Target, an anti-sigma F factor antagonist from an unclassified member of the Bacillota (possibly one domain of it): MPKACFLKEDALQERTFRLDATSSANASGGDKLKVQTRKVGASLVVRLSGELDLATAEIFRRTVDAQLAKDGCSNLILVLKNVTFIDSSGIGAILGRYRLIRERQGRVIATGLRPAVRRVLEMSGVLRVVETAETEQQALESL
Starting binder, a 73-residue minibinder: GPSRKERLARLLGIFFEALQKEKNGEKMTPEERREVFEQIEEEFKGLDEEDFLEFIDIFEEELEDYFERRKKQ

Structure prediction before any mutation:
């Protein structure tokens, strides 16, 4: 059978890694994140305030993706000084935007990392591919 | 080799398990979060760049699929 030729790992990945969208879990929290964007040359500067988690990740993703498509920016600067919490969905949302910028041959730079947030980004592998700068101005100057 | 694929699968499993708890309203304590991220860090040590990019692609695809399915409800 053709389907019997698939590797077990591929079938397991498909089944193992699917979130159940039909659950009645709380979907509140859209107000927990403020997203402000600004174009500076070839760079999109995205200022985040609050919590980046499963309830707010879609707002971040949708806002950034729309601006990248509209403005044609090749670089992304994430100003995170007012971000107090990031979970695995926020990590994924940031990494997904890294992939978009990488396809444009650009760079992603995070600034203003609070110690707890920096540790999460370090341990989660984000800082393997997302650069850091102390300030927004320093990030812009490095580009 | 096969151990790199196993690390990728374990890493994805850790991330999706954490996401599932968050979706169900089960907040992790600071200690539980630390333990999860320590596991993540250990698994990333065994991944090369290509595997890391594959992790990102798979994880982003599932997040996108999840949010699209949520819109249809």
């Amino acid at each position: 059978m053709p389907k019997a030729c698939f590797l077990k790992e591929d079938a397991l990945q498909e089944r193992t890694f699917r979130l159940d969208a039909t659950s009645s879990a709380n979907a509140s929290g859209g107000d927990k994140l403020k997203v402000q964007t600004r174009k500076v040359g070839a760079s999109l500067v995205v200022r985040l305030s609050g919590e980046l988690d499963l309830a707010t990740a879609e707002i971040f993703r949708r806002t950034v993706d729309a601006q990248l498509a509209k403005d044609g920016c090749s670089n992304l600067i994430l100003v995170l000084k007012n971000v107090t919490f990031i979970d695995s969905s926020g990590i994924g949302a940031i990494l997904g935007r890294y992939r978009l910028i990488r396809e444009r041959q650009g760079r992603v730079i995070a600034t203003g990392l609070r110690p707890a947030v920096r540790r999460v980004l370090e341990m989660s592998g984000v800082l393997r591919v997302v650069e850091t700068a102390e300030t927004e101005q320093q990030a812009l100057e490095s580009l | 080799g096969p151990s790199r694929k196993e690390r990728l699968a374990r890493l994805l499993g850790i991330f999706f398990e954490a996401l599932q708890k968050e979706k169900n309203g089960e907040k992790m304590t600071p200690e539980e979060r630390r333990e999860v991220f320590e596991q993540i860090e250990e698994e990333f040590k065994g991944l090369d760049e290509e595997d890391f990019l594959e992790f990102i692609d798979i994880f982003e695809e599932e997040l996108e699929d999840y949010f699209e399915r949520r819109k249809k409800q």

In bacteria that form spores, proteins of this family help switch on sigma factor F by engaging the anti-sigma factor that holds it in check. The site used here combined a loop around target Phe17 to Thr22, a helix carrying Glu58 and Arg61, a second stretch running from Phe85 through Ser88 and Ile91 to Arg102, and a final patch from Val120 to Val129. It therefore offered greasy surface, several arginines, and an acidic spot at Asp87.

The starting binder met this surface with three helices. Its first helix lay near target Leu19, Ser88 and Ile91, its second near Phe85, Met123 and Ser124, and its third along the arginine-rich face and back to Leu54 and Ala21. No laboratory measurement stands behind anything below: the structures were computed, and each effect was called from a structure prediction model's own score of the interface. Each candidate was built on the parent, meaning the best design up to that point.

The first candidate carried Phe44Val, on the binder's second helix. Phe44 packed against target Ser124 and Gly125, while its backbone hydrogen-bonded to Arg128. Phe44Val was best thought of as a large predicted upgrade to binding, and it became the parent. Val44 packed against Ser124 and Arg128 and kept the backbone hydrogen bond. The pose also shifted, bringing binder Leu19 and Glu22 onto target Leu54. A plausible reading is that a smaller greasy side chain suited this spot better than a bulky ring.

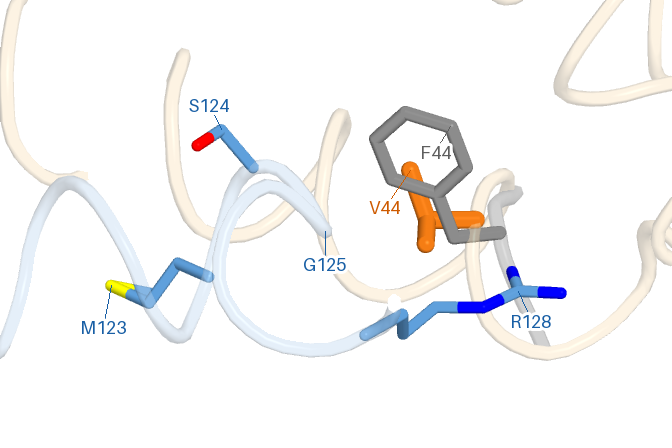
Close-up of Phe44Val, with the old side chain in gray, the new one in orange and target residues Met123, Ser124, Gly125 and Arg128 in blue. Only one of the repeated predictions is pictured each time, with dashes for its possible hydrogen bonds; a bond that most other predictions lack is treated as absent in the text.

The next candidate tested Glu60Lys on the third helix. In the parent, Glu60 formed salt bridges with target Arg61 and Arg97 and packed against Gly96. The modeled complex suggested that Glu60Lys, versus the parent, greatly loosened binding to the target, so the parent stayed as it was. Lys60 held no lasting contact with the target, and the binder moved, with Phe59 losing its packing on Ser88. The likely cause was charge: a positive side chain had replaced the negative partner of two arginines.

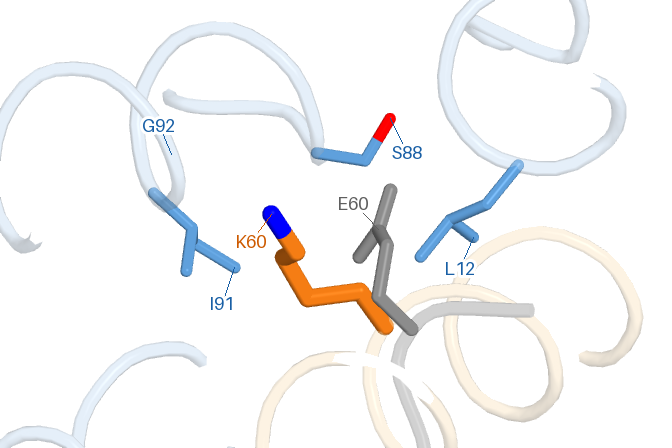
Close-up of Glu60Lys, with the old binder laid onto the new pose and target residues Leu12, Ser88, Ile91 and Gly92 shown.

The same position was then given a neutral side chain, Glu60Gln, which again put the salt bridges to target Arg61 and Arg97 at stake. Carrying Glu60Gln, the binder was predicted to be about unchanged in binding relative to the parent, and the mutation was not kept. Gln60 hydrogen-bonded through its side chain to the backbone of target Gly92 and packed against Leu95, Gly96 and Arg99. Elsewhere, Glu64 gained a salt bridge with Arg99. These new polar contacts may have offset the lost charge pairs.

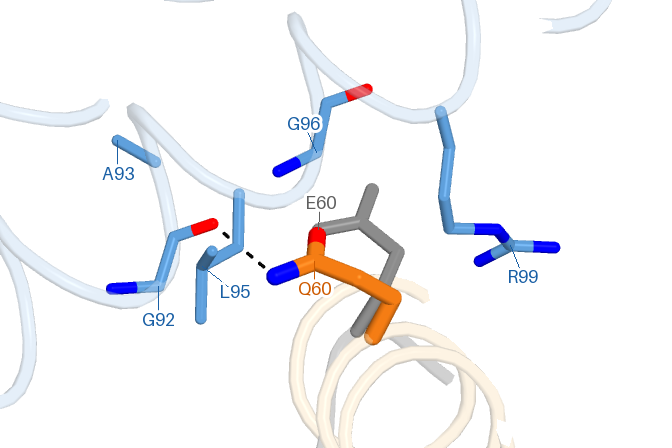
Close-up of Glu60Gln, with the old binder laid onto the new pose and target residues Gly92, Ala93, Leu95, Gly96 and Arg99 shown.

Another candidate combined Glu41Gln on helix two with Phe67Gln on helix three. Glu41 packed against target Met123, whereas Phe67 covered Leu54, Ala57, Glu58 and Arg61. The Glu41Gln and Phe67Gln variant was scored, and the predicted verdict was detrimental; the parent remained. Gln41 still packed against Met123, but Gln67 kept only Glu58. Losing an aromatic ring from a partly greasy patch is the likelier cause, though the pair alone could not prove it.

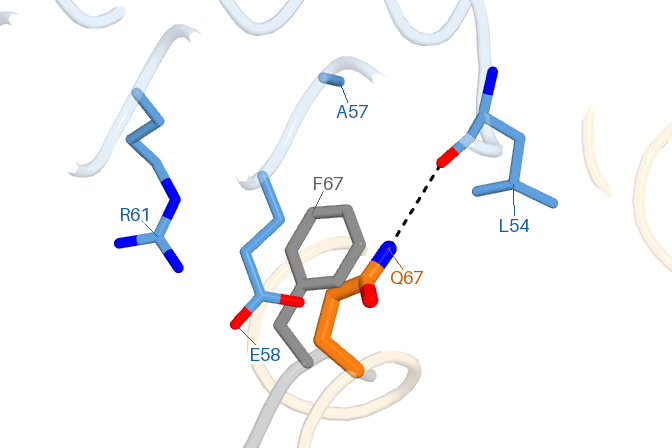
Close-up of Phe67Gln, with target residues Leu54, Ala57, Glu58 and Arg61 shown.

Phe52Arg and Glu64Asp were tried together, both on the third helix. Phe52 packed against target Leu95, Gly125 and Val129, and Glu64 made a salt bridge with Arg61. Applied to the parent, the pair was predicted to be roughly binding-neutral, and it was not carried forward. Asp64 preserved the salt bridge. Arg52, however, sat near the like-charged Arg128, and the backbone hydrogen bonds from Val44 and Leu47 to that residue disappeared. The contacts looked poorer than the score did, and they don't explain the even result.

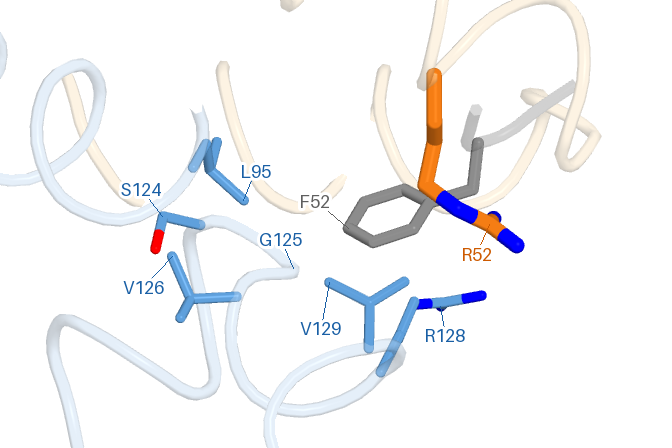
Close-up of Phe52Arg, with target residues Leu95, Ser124, Gly125, Val126, Arg128 and Val129 shown.

Attention moved to the second helix with Arg33Leu. Arg33 packed against target Phe85, and its side chain hydrogen-bonded to the backbone of Ile86. Arg33Leu was best thought of as a predicted downgrade to binding, so the parent was retained. Leu33 still packed against Phe85 but, having no polar group, could not replace the hydrogen bond. That loss is the simplest explanation, although the pose shifted too and Phe59 came away from Ser88.

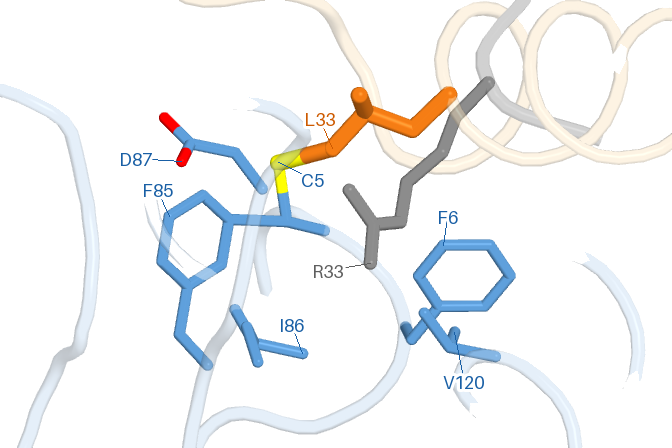
Close-up of Arg33Leu, with target residues Cys5, Phe6, Phe85, Ile86, Asp87 and Val120 shown.

Two acids replaced two aromatics in the candidate with Phe52Asp and Phe67Glu. Phe52 packed against target Leu95, Gly125 and Val129; Phe67 packed against Leu54, Ala57, Glu58 and Arg61. The modeled complex suggested that the pair, versus the parent, loosened binding to the target, and the parent stood. The new side chains did find partners: Asp52 formed a salt bridge with Arg102 and a hydrogen bond to Tyr98, and Glu67 hydrogen-bonded to Ser89. Binder Phe15 meanwhile slid from Ser88 and Ile91 towards Val120, Met123 and Ser124. The polar gains probably did not repay the lost greasy packing, but the two changes cannot be separated.

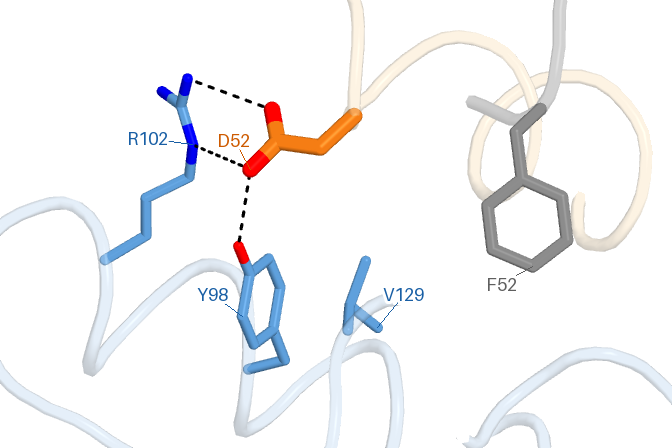
Close-up of Phe52Asp, with the old binder laid onto the new pose and target residues Tyr98, Arg102 and Val129 shown.

Leu53Phe enlarged a greasy residue on the third helix, where Leu53 packed against target Arg102. Carrying Leu53Phe, the binder was predicted to be about unchanged in binding relative to the parent, which therefore stayed in place. Phe53 kept Arg102 and added packing against Tyr98. One extra aromatic neighbor seemingly brought little at this position.

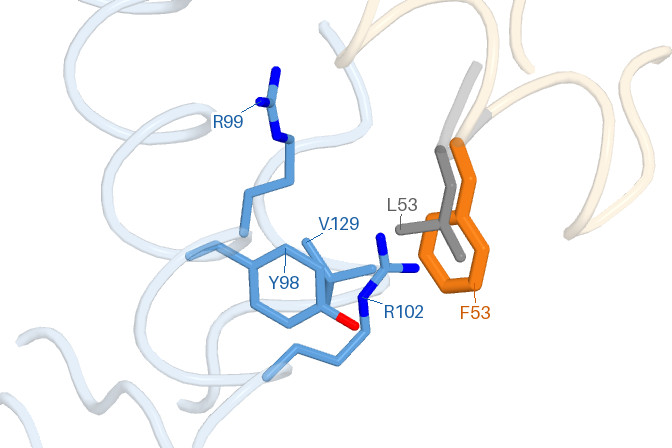
Close-up of Leu53Phe, with target residues Tyr98, Arg99, Arg102 and Val129 shown.

The following candidate paired Phe37Pro with Glu64Asn. Phe37, on helix two, packed against target Ile91, Val120 and Met123, while Glu64 held its salt bridge with Arg61. The Phe37Pro and Glu64Asn variant was scored, and the predicted verdict was detrimental; neither mutation was kept. Pro37 touched only Met123, Asn64 hardly reached Arg61, and Arg33 lost its contacts with Phe85 and Ile86. Proline fits poorly inside a helix, which may account for the wider disturbance, but the lost charge at position 64 could have contributed.

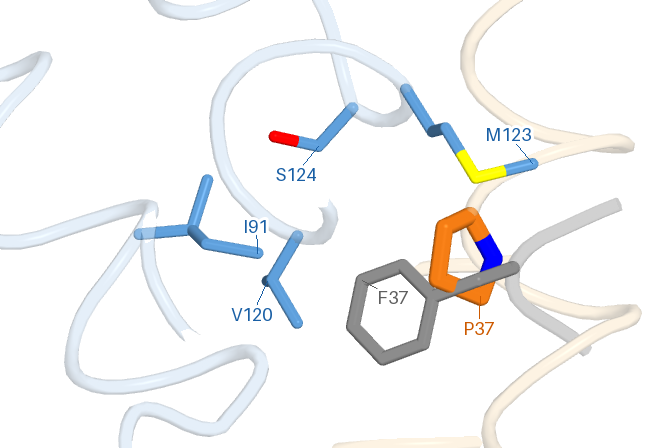
Close-up of Phe37Pro, with target residues Ile91, Val120, Met123 and Ser124 shown.

Phe67Ile examined position 67 on its own. Phe67 packed against target Leu54, Ala57, Glu58 and Arg61. Applied to the parent, Phe67Ile was predicted to disfavor binding, and the parent was left unchanged. Ile67 made only glancing contact with Glu58 and Arg61, and Glu22 lost its hydrogen bonds to Ser88 and Ser89. Since isoleucine is also greasy, the likely shortfall was the size and flat face of the aromatic ring.

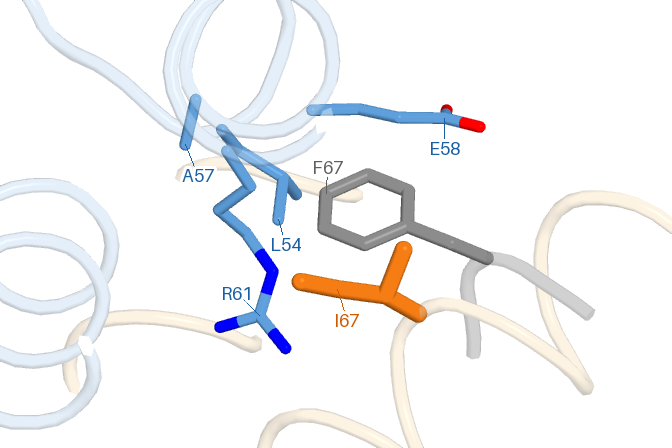
Close-up of Phe67Ile, with target residues Leu54, Ala57, Glu58 and Arg61 shown.

On the first helix, Lys23Tyr replaced a lysine that packed against target Leu54. Lys23Tyr was best thought of as a predicted downgrade to binding, and the parent was kept. Tyr23 still packed against Leu54, so its own contacts don't explain the result. The pose shifted around it: Leu19 left Leu54, Phe52 left Leu95 and Phe59 left Ser88, while Leu12 and Phe16 gained packing on target Phe17.

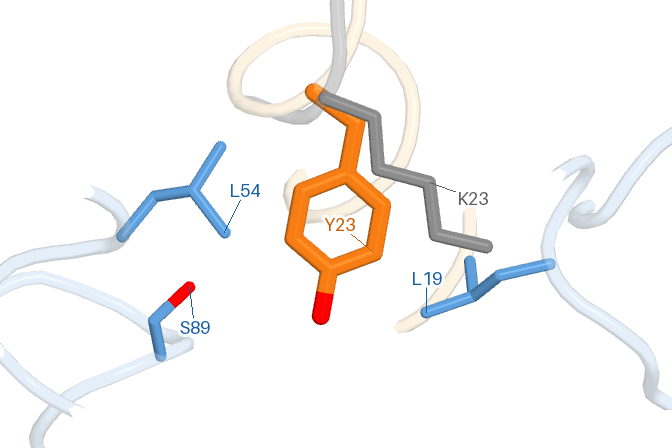
Close-up of Lys23Tyr, with the old binder laid onto the new pose and target residues Leu19, Leu54 and Ser89 shown.

Phe37Asn tested position 37 alone, where Phe37 packed against target Ile91, Val120 and Met123. The modeled complex suggested that Phe37Asn, versus the parent, loosened binding to the target, and the parent held. Asn37 kept only Met123. Nearby, Arg33 lost its hydrogen bond to the backbone of Ile86. A small polar side chain was probably a poor replacement for a ring in this greasy pocket.

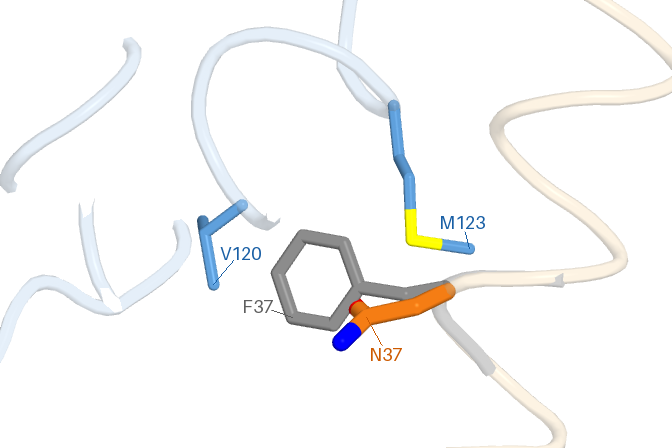
Close-up of Phe37Asn, with the old binder laid onto the new pose and target residues Val120 and Met123 shown.

A larger ring came next at the same position, in a candidate combining Phe37Trp with Phe67His. The parent's Phe37 contacts were Ile91, Val120 and Met123; Phe67 covered Leu54, Ala57, Glu58 and Arg61. Carrying both mutations, the binder was predicted to be severely impaired in binding relative to the parent, which was retained. Trp37 actually touched more of the target, adding Asp87, Ser88 and Ser124, but His67 kept only Glu58. Glu22 also lost Leu54 and a hydrogen bond to the backbone of Ser88. The extra bulk at 37 and the smaller, more polar ring at 67 could both have hurt.

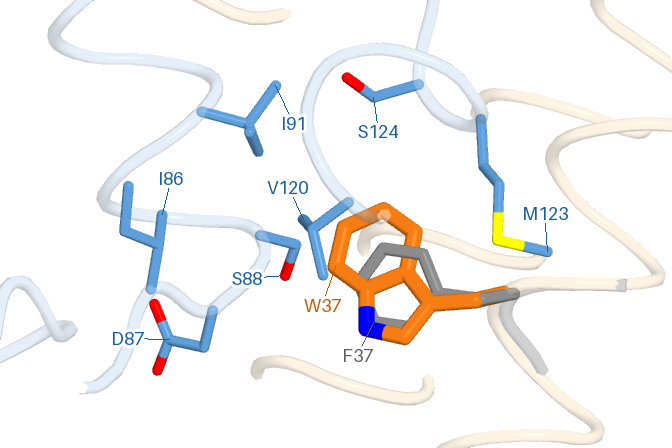
Close-up of Phe37Trp, with the old binder laid onto the new pose and target residues Ile86, Asp87, Ser88, Ile91, Val120, Met123 and Ser124 shown.

Phe15Tyr and Asp57Ser were combined next. Phe15, on helix one, packed against target Ser88 and Ile91; Asp57, on helix three, made a salt bridge with Arg99. The Phe15Tyr and Asp57Ser variant was scored, and the predicted verdict was strongly detrimental, leaving the parent in place. The model did not settle on a trustworthy arrangement, so no new contacts can be read from it. Serine cannot supply the negative charge that paired with Arg99, which may be part of the reason, but the share of each mutation is unknown.

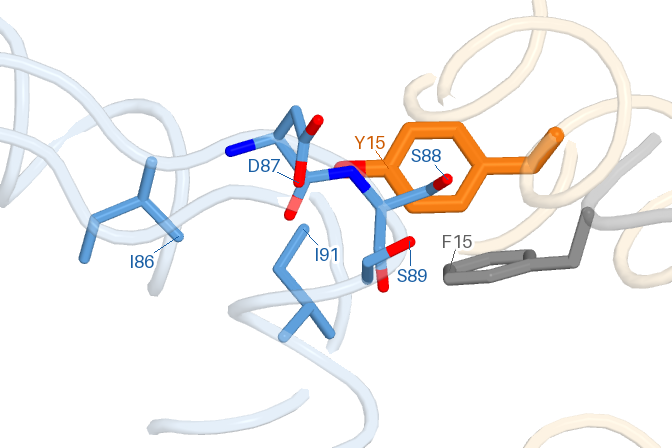
Close-up of Phe15Tyr, with the variant laid onto the earlier design's pose and target residues Ile86, Asp87, Ser88, Ser89 and Ile91 shown.

Phe37Trp returned with a different companion, Leu53Met. Phe37 packed against target Ile91, Val120 and Met123, and Leu53 against Arg102. Applied to the parent, the pair was predicted to disfavor binding, so it was set aside. Trp37 reached Asp87, Ser88 and Ser124 but gave up Ile91, and Met53 packed against Tyr98 instead of Arg102. Glu22 again lost hydrogen bonding to Ser88. Tryptophan's bulk may have forced the shift, though Leu53Met was not tested alone.

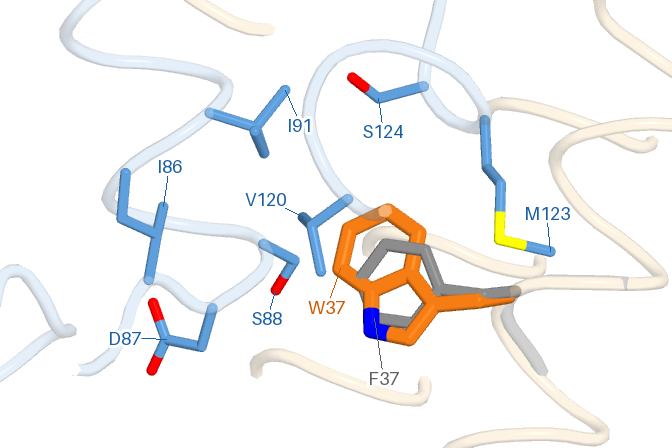
Close-up of Phe37Trp in the pair with Leu53Met, with the old binder laid onto the new pose and target residues Ile86, Asp87, Ser88, Ile91, Val120, Met123 and Ser124 shown.

Leu19Glu put an acid on the first helix in place of a leucine that packed against target Leu54. Leu19Glu was best thought of as a predicted downgrade to binding, and the parent was unchanged. Glu19 hydrogen-bonded to Ser88 but lay close to the like-charged Asp87, and Glu22 was displaced from both Asp87 and Leu54. Repulsion between the two acids, with the loss of a greasy contact, probably outweighed the new hydrogen bonds.

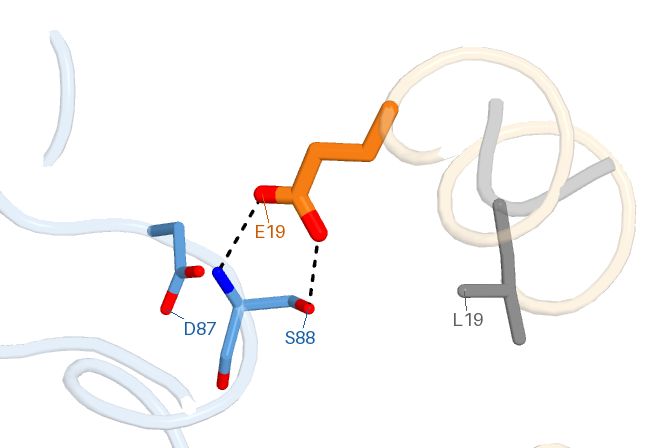
Close-up of Leu19Glu, with the old binder laid onto the new pose and target residues Asp87 and Ser88 shown.

A further candidate joined Phe15His to Lys27Pro. Phe15 packed against target Ser88 and Ile91, while Lys27, in the loop after helix one, sat near the like-charged target Lys32. The modeled complex suggested that the pair, versus the parent, clearly tightened binding to the target, and both mutations were carried forward. His15 kept the packing on Ser88 and Ile91 and added a hydrogen bond to Ser88. Pro27 had no lasting contact, but it removed a positive charge near Lys32. Either change could have helped, and the pair does not show which mattered more.

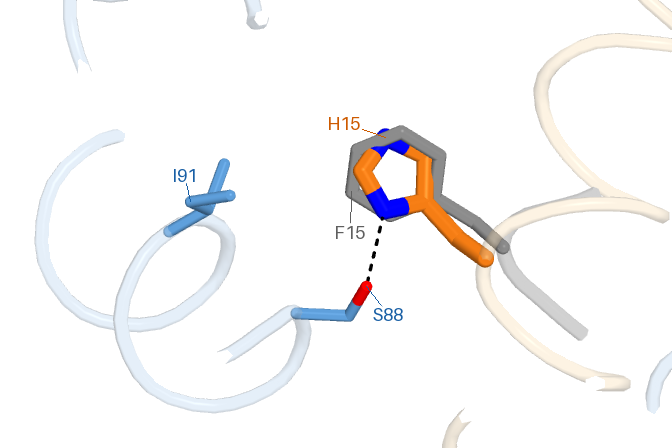
Close-up of Phe15His, with the old binder laid onto the new pose and target residues Ser88 and Ile91 shown.

That candidate was the overall best. It carried Phe15His, Lys27Pro and Phe44Val, and was predicted to bind far better than the starting design, with a confidently modeled interface.

Final binder: GPSRKERLARLLGIHFEALQKEKNGEPMTPEERREVFEQIEEEVKGLDEEDFLEFIDIFEEELEDYFERRKKQ

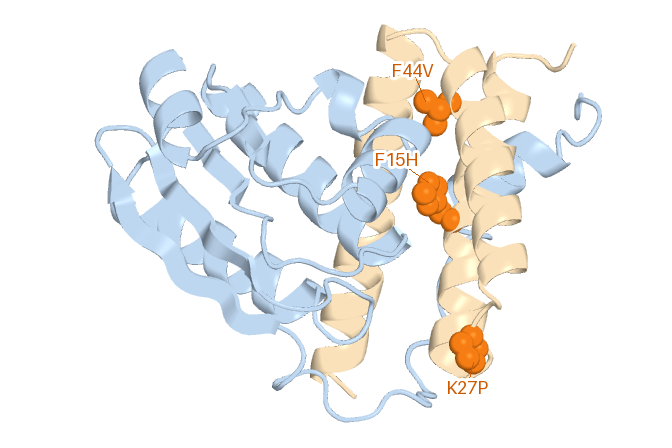
The whole final complex, with the target in pale blue, the binder in pale orange and the side chains that differ from the start as orange spheres.

For the next round, the predictions favor keeping phenylalanine at binder positions 37 and 67. Position 37 faces Ile91, Val120 and Met123: asparagine alone scored worse, and proline and tryptophan did so in pairs. Position 67 covers Leu54, Ala57, Glu58 and Arg61: isoleucine alone scored worse, as did pairs containing glutamine, glutamate or histidine. More contacts did not guarantee a better score, as tryptophan at 37 showed.

Around these anchors, the predictions favor a compact greasy side chain at 44, arginine at 33 to reach the backbone of Ile86, and leucine rather than an acid at 19, near Asp87. Position 60, beside Arg61 and Arg97, accepted glutamate or glutamine but not lysine. Lysine was preferred to tyrosine at 23, for reasons the contacts leave open.

Other lessons are softer. Histidine at 15 looks promising beside Ser88, but it arrived with proline at 27 and deserves a test alone. Tyrosine at 15 failed only alongside the loss of Asp57, so neither change can be blamed. Position 53 tolerated phenylalanine, and position 52 tolerated arginine when paired with Glu64Asp. The salt bridges from Asp57 to Arg99 and Asp65 to Arg18, and Tyr66's packing on Leu19, Ala21 and Leu54, are sensible features to preserve, though none was tested on its own.